# Tuning an antibody against a bacteriophage head-tail adaptor

The target is a bacteriophage head-tail adaptor from Eubacteriales.

Target sequence: MDRSEIAVLIGKTYKEDAIGQRIASETKREVFCSIGSISGSEKLEAGRNGITAEYKLSMFQPDYQGEEIVEIAGRRYAVYRTYQARNDTMELYLEVKAGA

Starting antibody Fv, numbered sequentially along each chain: VH: DVQLQESGPSLVKPSQTLSLTCSVTGDSITSRIWSWIRKFPGNRLEYMGYVDTRGSAYYNPSLKSRISITRDTSKNQYYLDLNSVTTEDTATYYCANLLGYYWGQGTLVTVSA VL: DIVLTQSPATLSVTPGNSVSLSCRASQSVDIYLHWYQQKSHESPRLLIKFATQRLSGIPSRFSGSGSGTDFTLSINSVETEDFGMYFCQQLSSRPFTFGGGTKLEIK

Predicted complex (target, then binder):
């Protein structure tokens, strides 16, 4: 697999402030990946569930930590499903995130 | 916030190994892809290579037999080793993340007898 | 390697006037092109990412356009603080090469 494209996986971490409150902040992890089009059947299936499928992202499966937001070329997408494929590949199926 | 700082010698003799350190603060070194870039006299920039989040490296083919990029996650640092230098390796060396958001201040390394 | 050709090499301008800087790629880089400013004795500063996306904190007089092989950085109403070197970088194919730069100087 050619993983020559770059994506940013967006996660969350929690820290305590000076008064002990838990405050969420974003974590950003850069990964190499392959970006592909969504198949027609996948678009139809996602559309039945109200999802506008945009991209399929393929990455090295051990690098994925369950992040739900992915940034590609400066734009944010939500992960609406994942699939662990052969050859240590994780596929992330991405929709356009409202308000991103 | 994320900050990068290059360190190492400013003068290296021909045929020796140029070794530089980039110290990273404000983020874990395992969360980004980290590059080495150099600027020659005359304002030409050269992309030298990177180390990725798994510790695997890529090297510009023009430097492949001479370059090594490694990291130490416990020190939150990554390194450049450039073997068998000549005066043509005189340049300002920068560390940066691959996407170019964060750069060190740069360190001038002169290769001279 | 993908070659990025920047033109002109030197651009002399009176503050207040507008300029355009060109970056041309030897093959398509799609939108994977960044623009940097570098002033004397400073490190590069990323101005525009992915051809058109201005970074937070960069003045709105800077804008980027283009895709594929032809890219333009526009500076509307140049200010004295804008003088220095400008570089493009492609992030489409390894090695992630830079252009030769355009020097923006006071006329």

Every structure and binding outcome here comes from computation, with nothing measured.

## 1. Heavy-chain Y50M, light-chain F50M and Q53D

In the starting design, our first parent, heavy-chain Y50 rests against target F32. Light-chain F50 covers target A73 and G74, and light-chain Q53 hydrogen-bonds to the A73 backbone.

Predicted binding is much weaker, and the variant has no reliable bound structure. Removing two aromatic rings may cost too much packing.

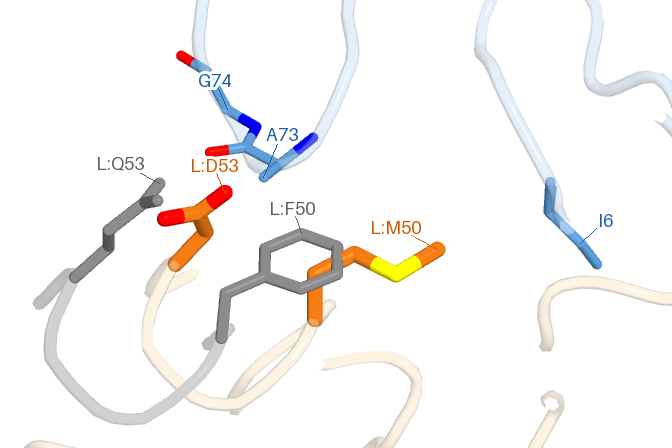
Light-chain F50M and Q53D near target I6, A73 and G74, with old side chains gray, new ones orange and target residues blue. Here and below, any dashes link polar atoms that lie close in one sampled model; some don't hold up in repeat predictions, and the text doesn't count them.

## 2. Heavy-chain L98H, light-chain K49H

Heavy-chain L98, in CDR-H3, lies against target I6 and F32. Light-chain K49, in the framework, grazes target E71.

The variant ranks far lower and cannot be placed confidently on the target. A polar histidine may suit that hydrophobic patch poorly, though the framework substitution could also contribute.

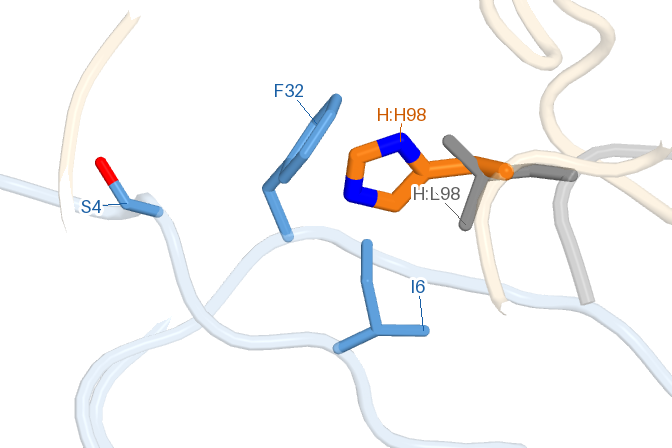
Heavy-chain L98H beside target S4, I6 and F32.

## 3. Heavy-chain S31F and Y101D

Heavy-chain S31, in CDR-H1, touches target R29 and forms a backbone-to-backbone hydrogen bond with target E30. Heavy-chain Y101 has no consistent target contact.

The pair is predicted to improve binding, and this variant becomes the parent. Heavy-chain F31 keeps both interactions, and its ring may cover more of the target arginine. Heavy-chain D101 brings a negative charge near target E30, which would normally be unfavorable. Neither substitution can be credited separately.

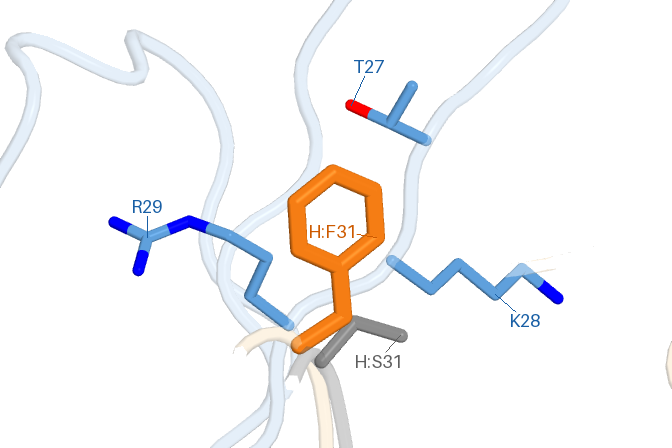
Heavy-chain S31F alongside target T27, K28 and R29.

## 4. Heavy-chain R32K, light-chain R94K

Heavy-chain R32 forms a salt bridge with target E30, while light-chain R94 leans on target F32.

By the model, this variant is much less likely to bind, and its position on the target is uncertain. Both charges are preserved, so arginine's reach or its flat, hydrogen-bonding tip probably matters at one or both sites.

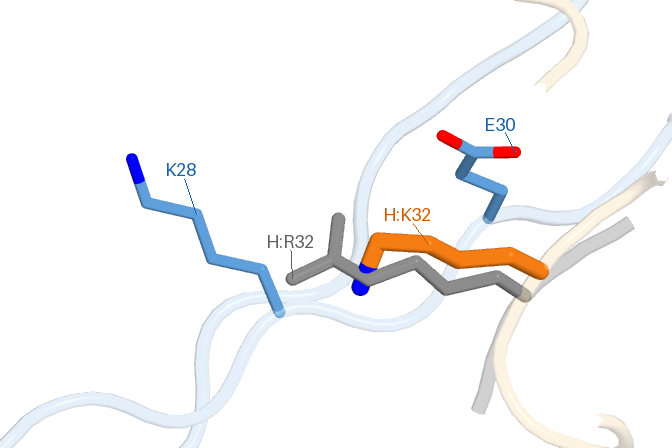
Heavy-chain R32K with target K28 and E30.

## 5. Heavy-chain F31A, R32A and T53Y

Heavy-chain F31 and R32 hold target R29 and E30. In CDR-H2, heavy-chain T53 hydrogen-bonds to target D63.

Predicted binding weakens sharply, leaving no dependable complex to inspect. Alanines cannot supply the ring or the salt bridge, and tyrosine may crowd a site that held a small residue.

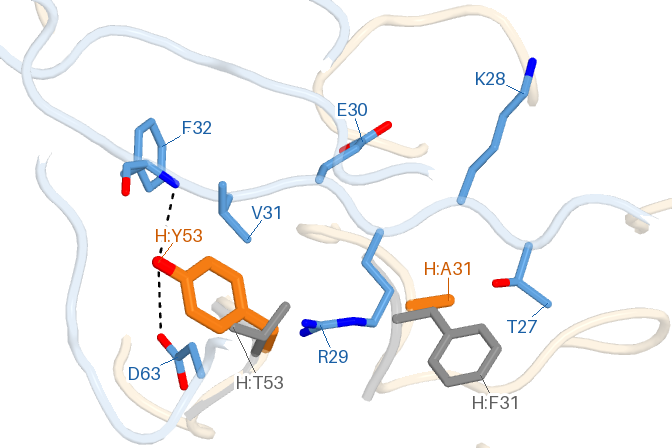
Heavy-chain T53Y and F31A near target R29, E30, F32 and D63.

## 6. Heavy-chain D27E and D101H

Heavy-chain D27 just reaches target K28, and heavy-chain D101 sits near the like-charged target E30.

The variant ranks about the same, so the parent stays. Heavy-chain E27 remains a marginal contact, and H101 finds no steady partner. Removing the apparent repulsion brings no net gain, suggesting that these positions are peripheral.

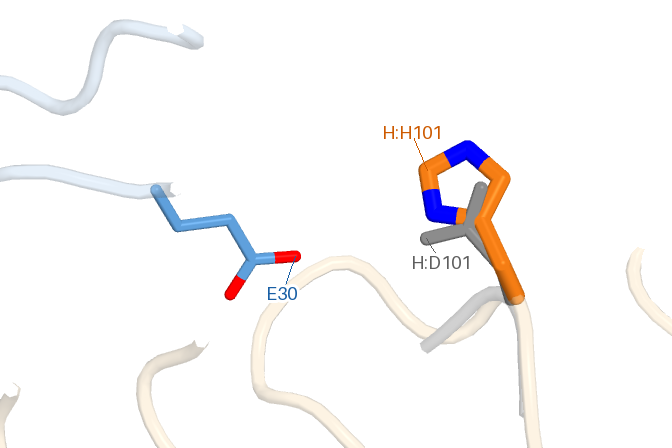
Heavy-chain D101H near target E30.

## 7. Heavy-chain I33W and D101N, light-chain F50S

Heavy-chain I33 nestles against target E30, V31 and F32, with its backbone hydrogen-bonded to E30. Heavy-chain D101 lies near the same glutamate, and light-chain F50 covers target A73 and G74.

These substitutions are predicted to impair binding severely, and no convincing bound arrangement emerges. Tryptophan may be too bulky for the isoleucine's space, while serine likely gives up light-chain packing.

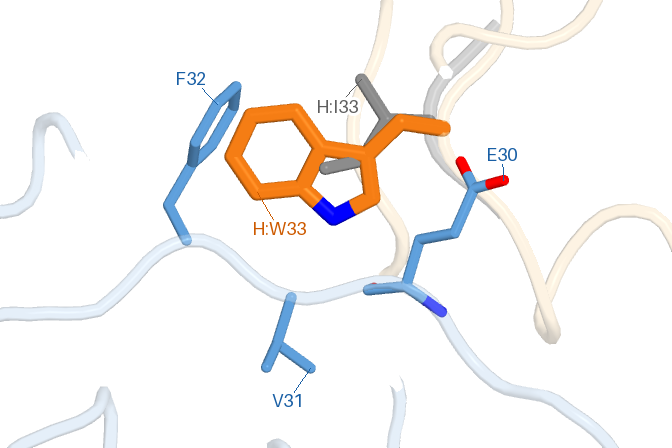
Heavy-chain I33W, overlaid on the parent's pose, with target E30, V31 and F32.

## 8. Heavy-chain T53S and L98V

Heavy-chain T53 hydrogen-bonds to target D63, and heavy-chain L98 contacts target I6 and F32. Each substitution removes one carbon.

Predicted binding is much stronger, making this the new parent. Heavy-chain S53 only brushes target E30, V31 and D63, while heavy-chain V98 keeps target I6 but leaves F32. These reduced contacts do not explain the gain. Perhaps smaller side chains let the surrounding loops settle more comfortably.

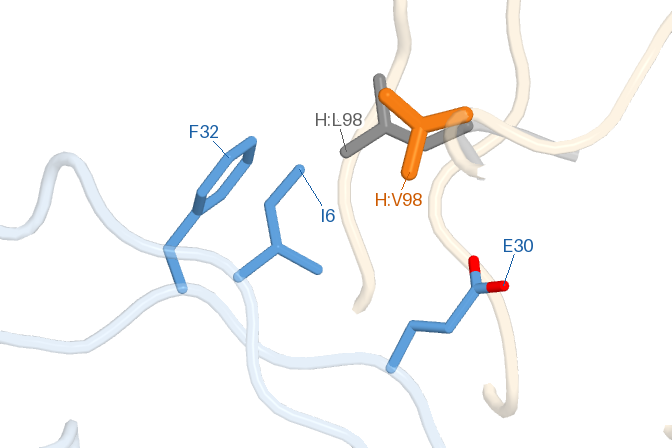
Heavy-chain L98V among target I6, E30 and F32.

## 9. Light-chain F50M and Q53S

In CDR-L2, light-chain F50 lies across the target loop at A73 and G74, and light-chain Q53 bonds to its backbone.

This variant ranks lower. Light-chain S53 preserves the hydrogen bond, but M50 reaches only target A73. Elsewhere, heavy-chain R54 gains a salt bridge with target D63 and light-chain Y32 packs against target E5, while heavy-chain D52 loses target F32. A flat ring may cover the small alanine and glycine better than a flexible methionine does.

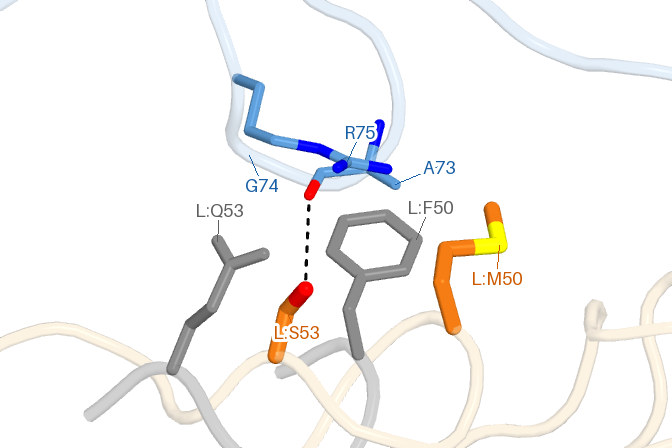
Light-chain F50M and Q53S beside target A73, G74 and R75.

## 10. Heavy-chain S53H, light-chain R94Y

Heavy-chain S53 lightly touches target E30, V31 and D63. Light-chain R94 rests on target F32.

The model makes this variant less likely to bind. Heavy-chain H53 presses against target V31 and D63 and hydrogen-bonds to the latter, while light-chain Y94 has no lasting contact. The histidine's added contacts may carry a crowding cost, or the light-chain loss may outweigh them.

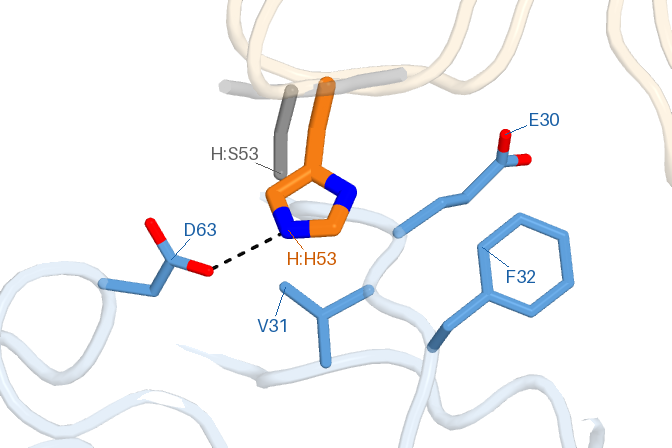
Heavy-chain S53H with target E30, V31, F32 and D63.

## 11. Heavy-chain R32V and R54H

Heavy-chain R32 pairs its charge with target E30, and heavy-chain R54 lies along target F60 and D63.

The variant ranks far below the parent. Heavy-chain H54 still touches target F60 and hydrogen-bonds to D63. Heavy-chain V32 contacts target E30, but the salt bridge is gone, as are the backbone hydrogen bonds from heavy-chain F31 and I33. F31 also loses target R29, although heavy-chain N97 gains packing against target E30. The pattern suggests that the salt bridge helps hold CDR-H1 in place.

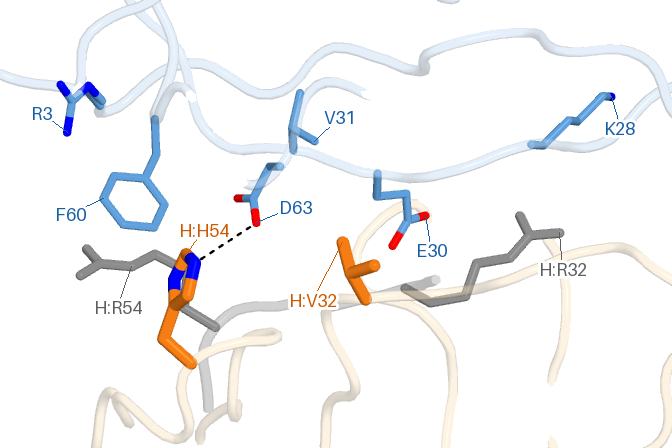
Heavy-chain R54H and R32V near target E30, F60 and D63.

## 12. Heavy-chain F31H, Y50Q and N97L

Heavy-chain F31 contacts target R29 and the E30 backbone. Heavy-chain Y50 meets target F32, and heavy-chain N97 hydrogen-bonds to target E30.

Predicted binding is far weaker, with no trustworthy pose. Leucine's side chain cannot hydrogen-bond to glutamate, and the other replacements may pack less well, but their effects cannot be separated.

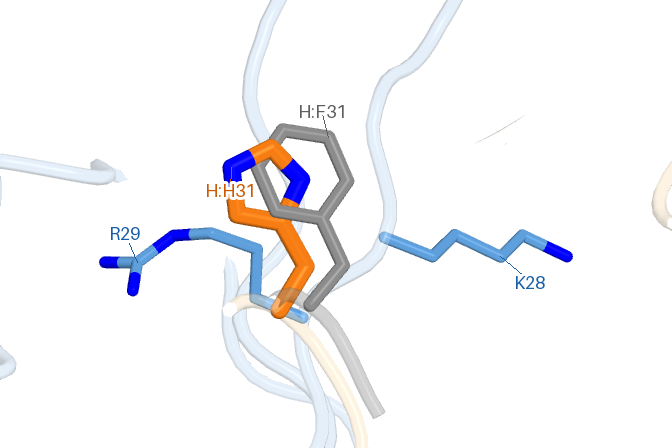
Heavy-chain F31H, overlaid on the parent's pose, beside target K28 and R29.

## 13. Heavy-chain S53V and N97V

Heavy-chain S53 skims target E30, V31 and D63, while heavy-chain N97 donates a hydrogen bond to target E30.

The two valines are predicted to impair binding. Heavy-chain V53 grazes target E30 and D63, and V97 scarcely reaches the glutamate. Heavy-chain I33 also trades target V31 for I6. Losing a polar partner for target E30 is a plausible cause, consistent with the variant containing heavy-chain N97L.

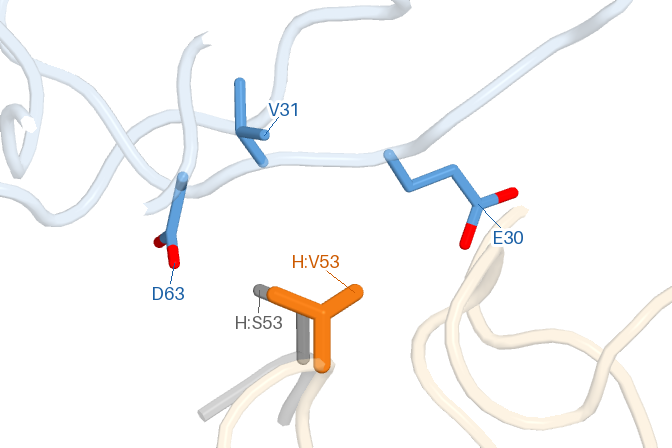
Heavy-chain S53V near target E30, V31 and D63.

## 14. Heavy-chain R54Y, light-chain L91F

Heavy-chain R54 sits against target F60 and D63. Light-chain L91 makes glancing contact with target I6.

Predicted binding is weaker. Both new rings keep the old contacts, and light-chain R94 adds packing and a hydrogen bond to the backbone of target S4, so the contacts offer no clear explanation. Losing a positive charge beside target D63 may matter.

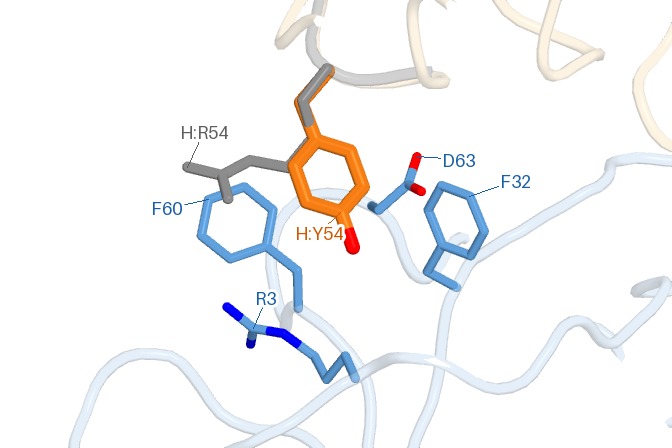
Heavy-chain R54Y with target R3, F32, F60 and D63.

## 15. Heavy-chain Y50L, light-chain Y32K and F96Y

Heavy-chain Y50 touches target F32, and light-chain Y32 hydrogen-bonds to target E5. Light-chain F96 has no regular target partner.

The variant ranks higher and is kept. Heavy-chain L50 still meets target F32, light-chain K32 forms a salt bridge with target E5, and light-chain Y96 reaches target I6. The new charge pair and added packing may both help, though neither is tested alone.

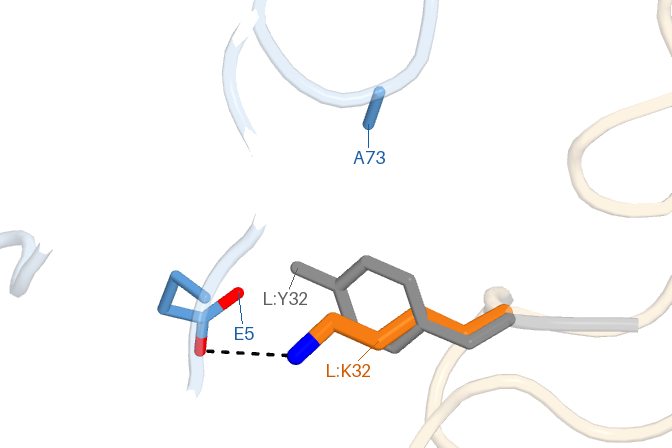
Light-chain Y32K near target E5 and A73.

## What this target wants from a binder

Variant 15 is the best design overall, with much stronger predicted binding than the start and a confidently modelled interface. It carries heavy-chain S31F, Y50L, T53S, L98V and Y101D, plus light-chain Y32K and F96Y.

Final sequence: VH: DVQLQESGPSLVKPSQTLSLTCSVTGDSITFRIWSWIRKFPGNRLEYMGLVDSRGSAYYNPSLKSRISITRDTSKNQYYLDLNSVTTEDTATYYCANVLGDYWGQGTLVTVSA VL: DIVLTQSPATLSVTPGNSVSLSCRASQSVDIKLHWYQQKSHESPRLLIKFATQRLSGIPSRFSGSGSGTDFTLSINSVETEDFGMYFCQQLSSRPYTFGGGTKLEIK

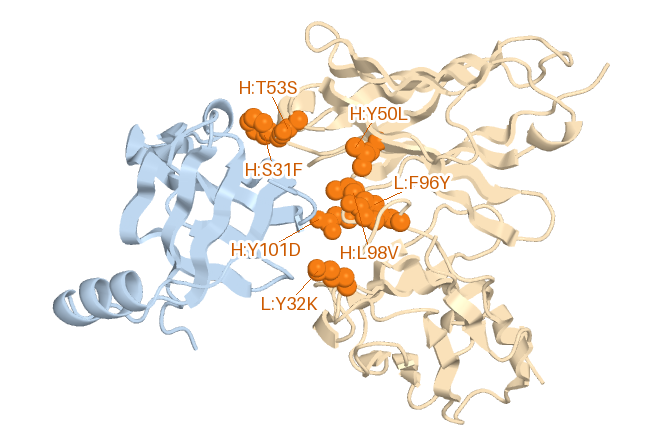
The final complex, with the target pale blue, the antibody pale orange and side chains that differ from the start as orange spheres.

Because substitutions come in groups, preferences at individual positions are inferences. The predictions favor a polar network around target E30: arginine at heavy-chain 32, asparagine at 97, and backbone hydrogen bonds from 31 and 33. They also favor positive partners for the other acids, with heavy-chain R54 at target D63 and light-chain K32 at target E5.

Over target I6 and F32, the favored side chains are mostly aliphatic: heavy-chain I33, L50, V98 and L99, joined by light-chain Y96. Phenylalanine appears to suit heavy-chain 31, against target R29, and light-chain 50, against target A73 and G74, where light-chain Q53 adds a hydrogen bond.

Variants that replace heavy-chain R32, R54 or N97, or light-chain F50, all rank lower. The predictions also favor avoiding tryptophan at heavy-chain 33 and histidine at heavy-chain 98, and keeping a small serine at heavy-chain 53, even when a larger residue would touch more of the target.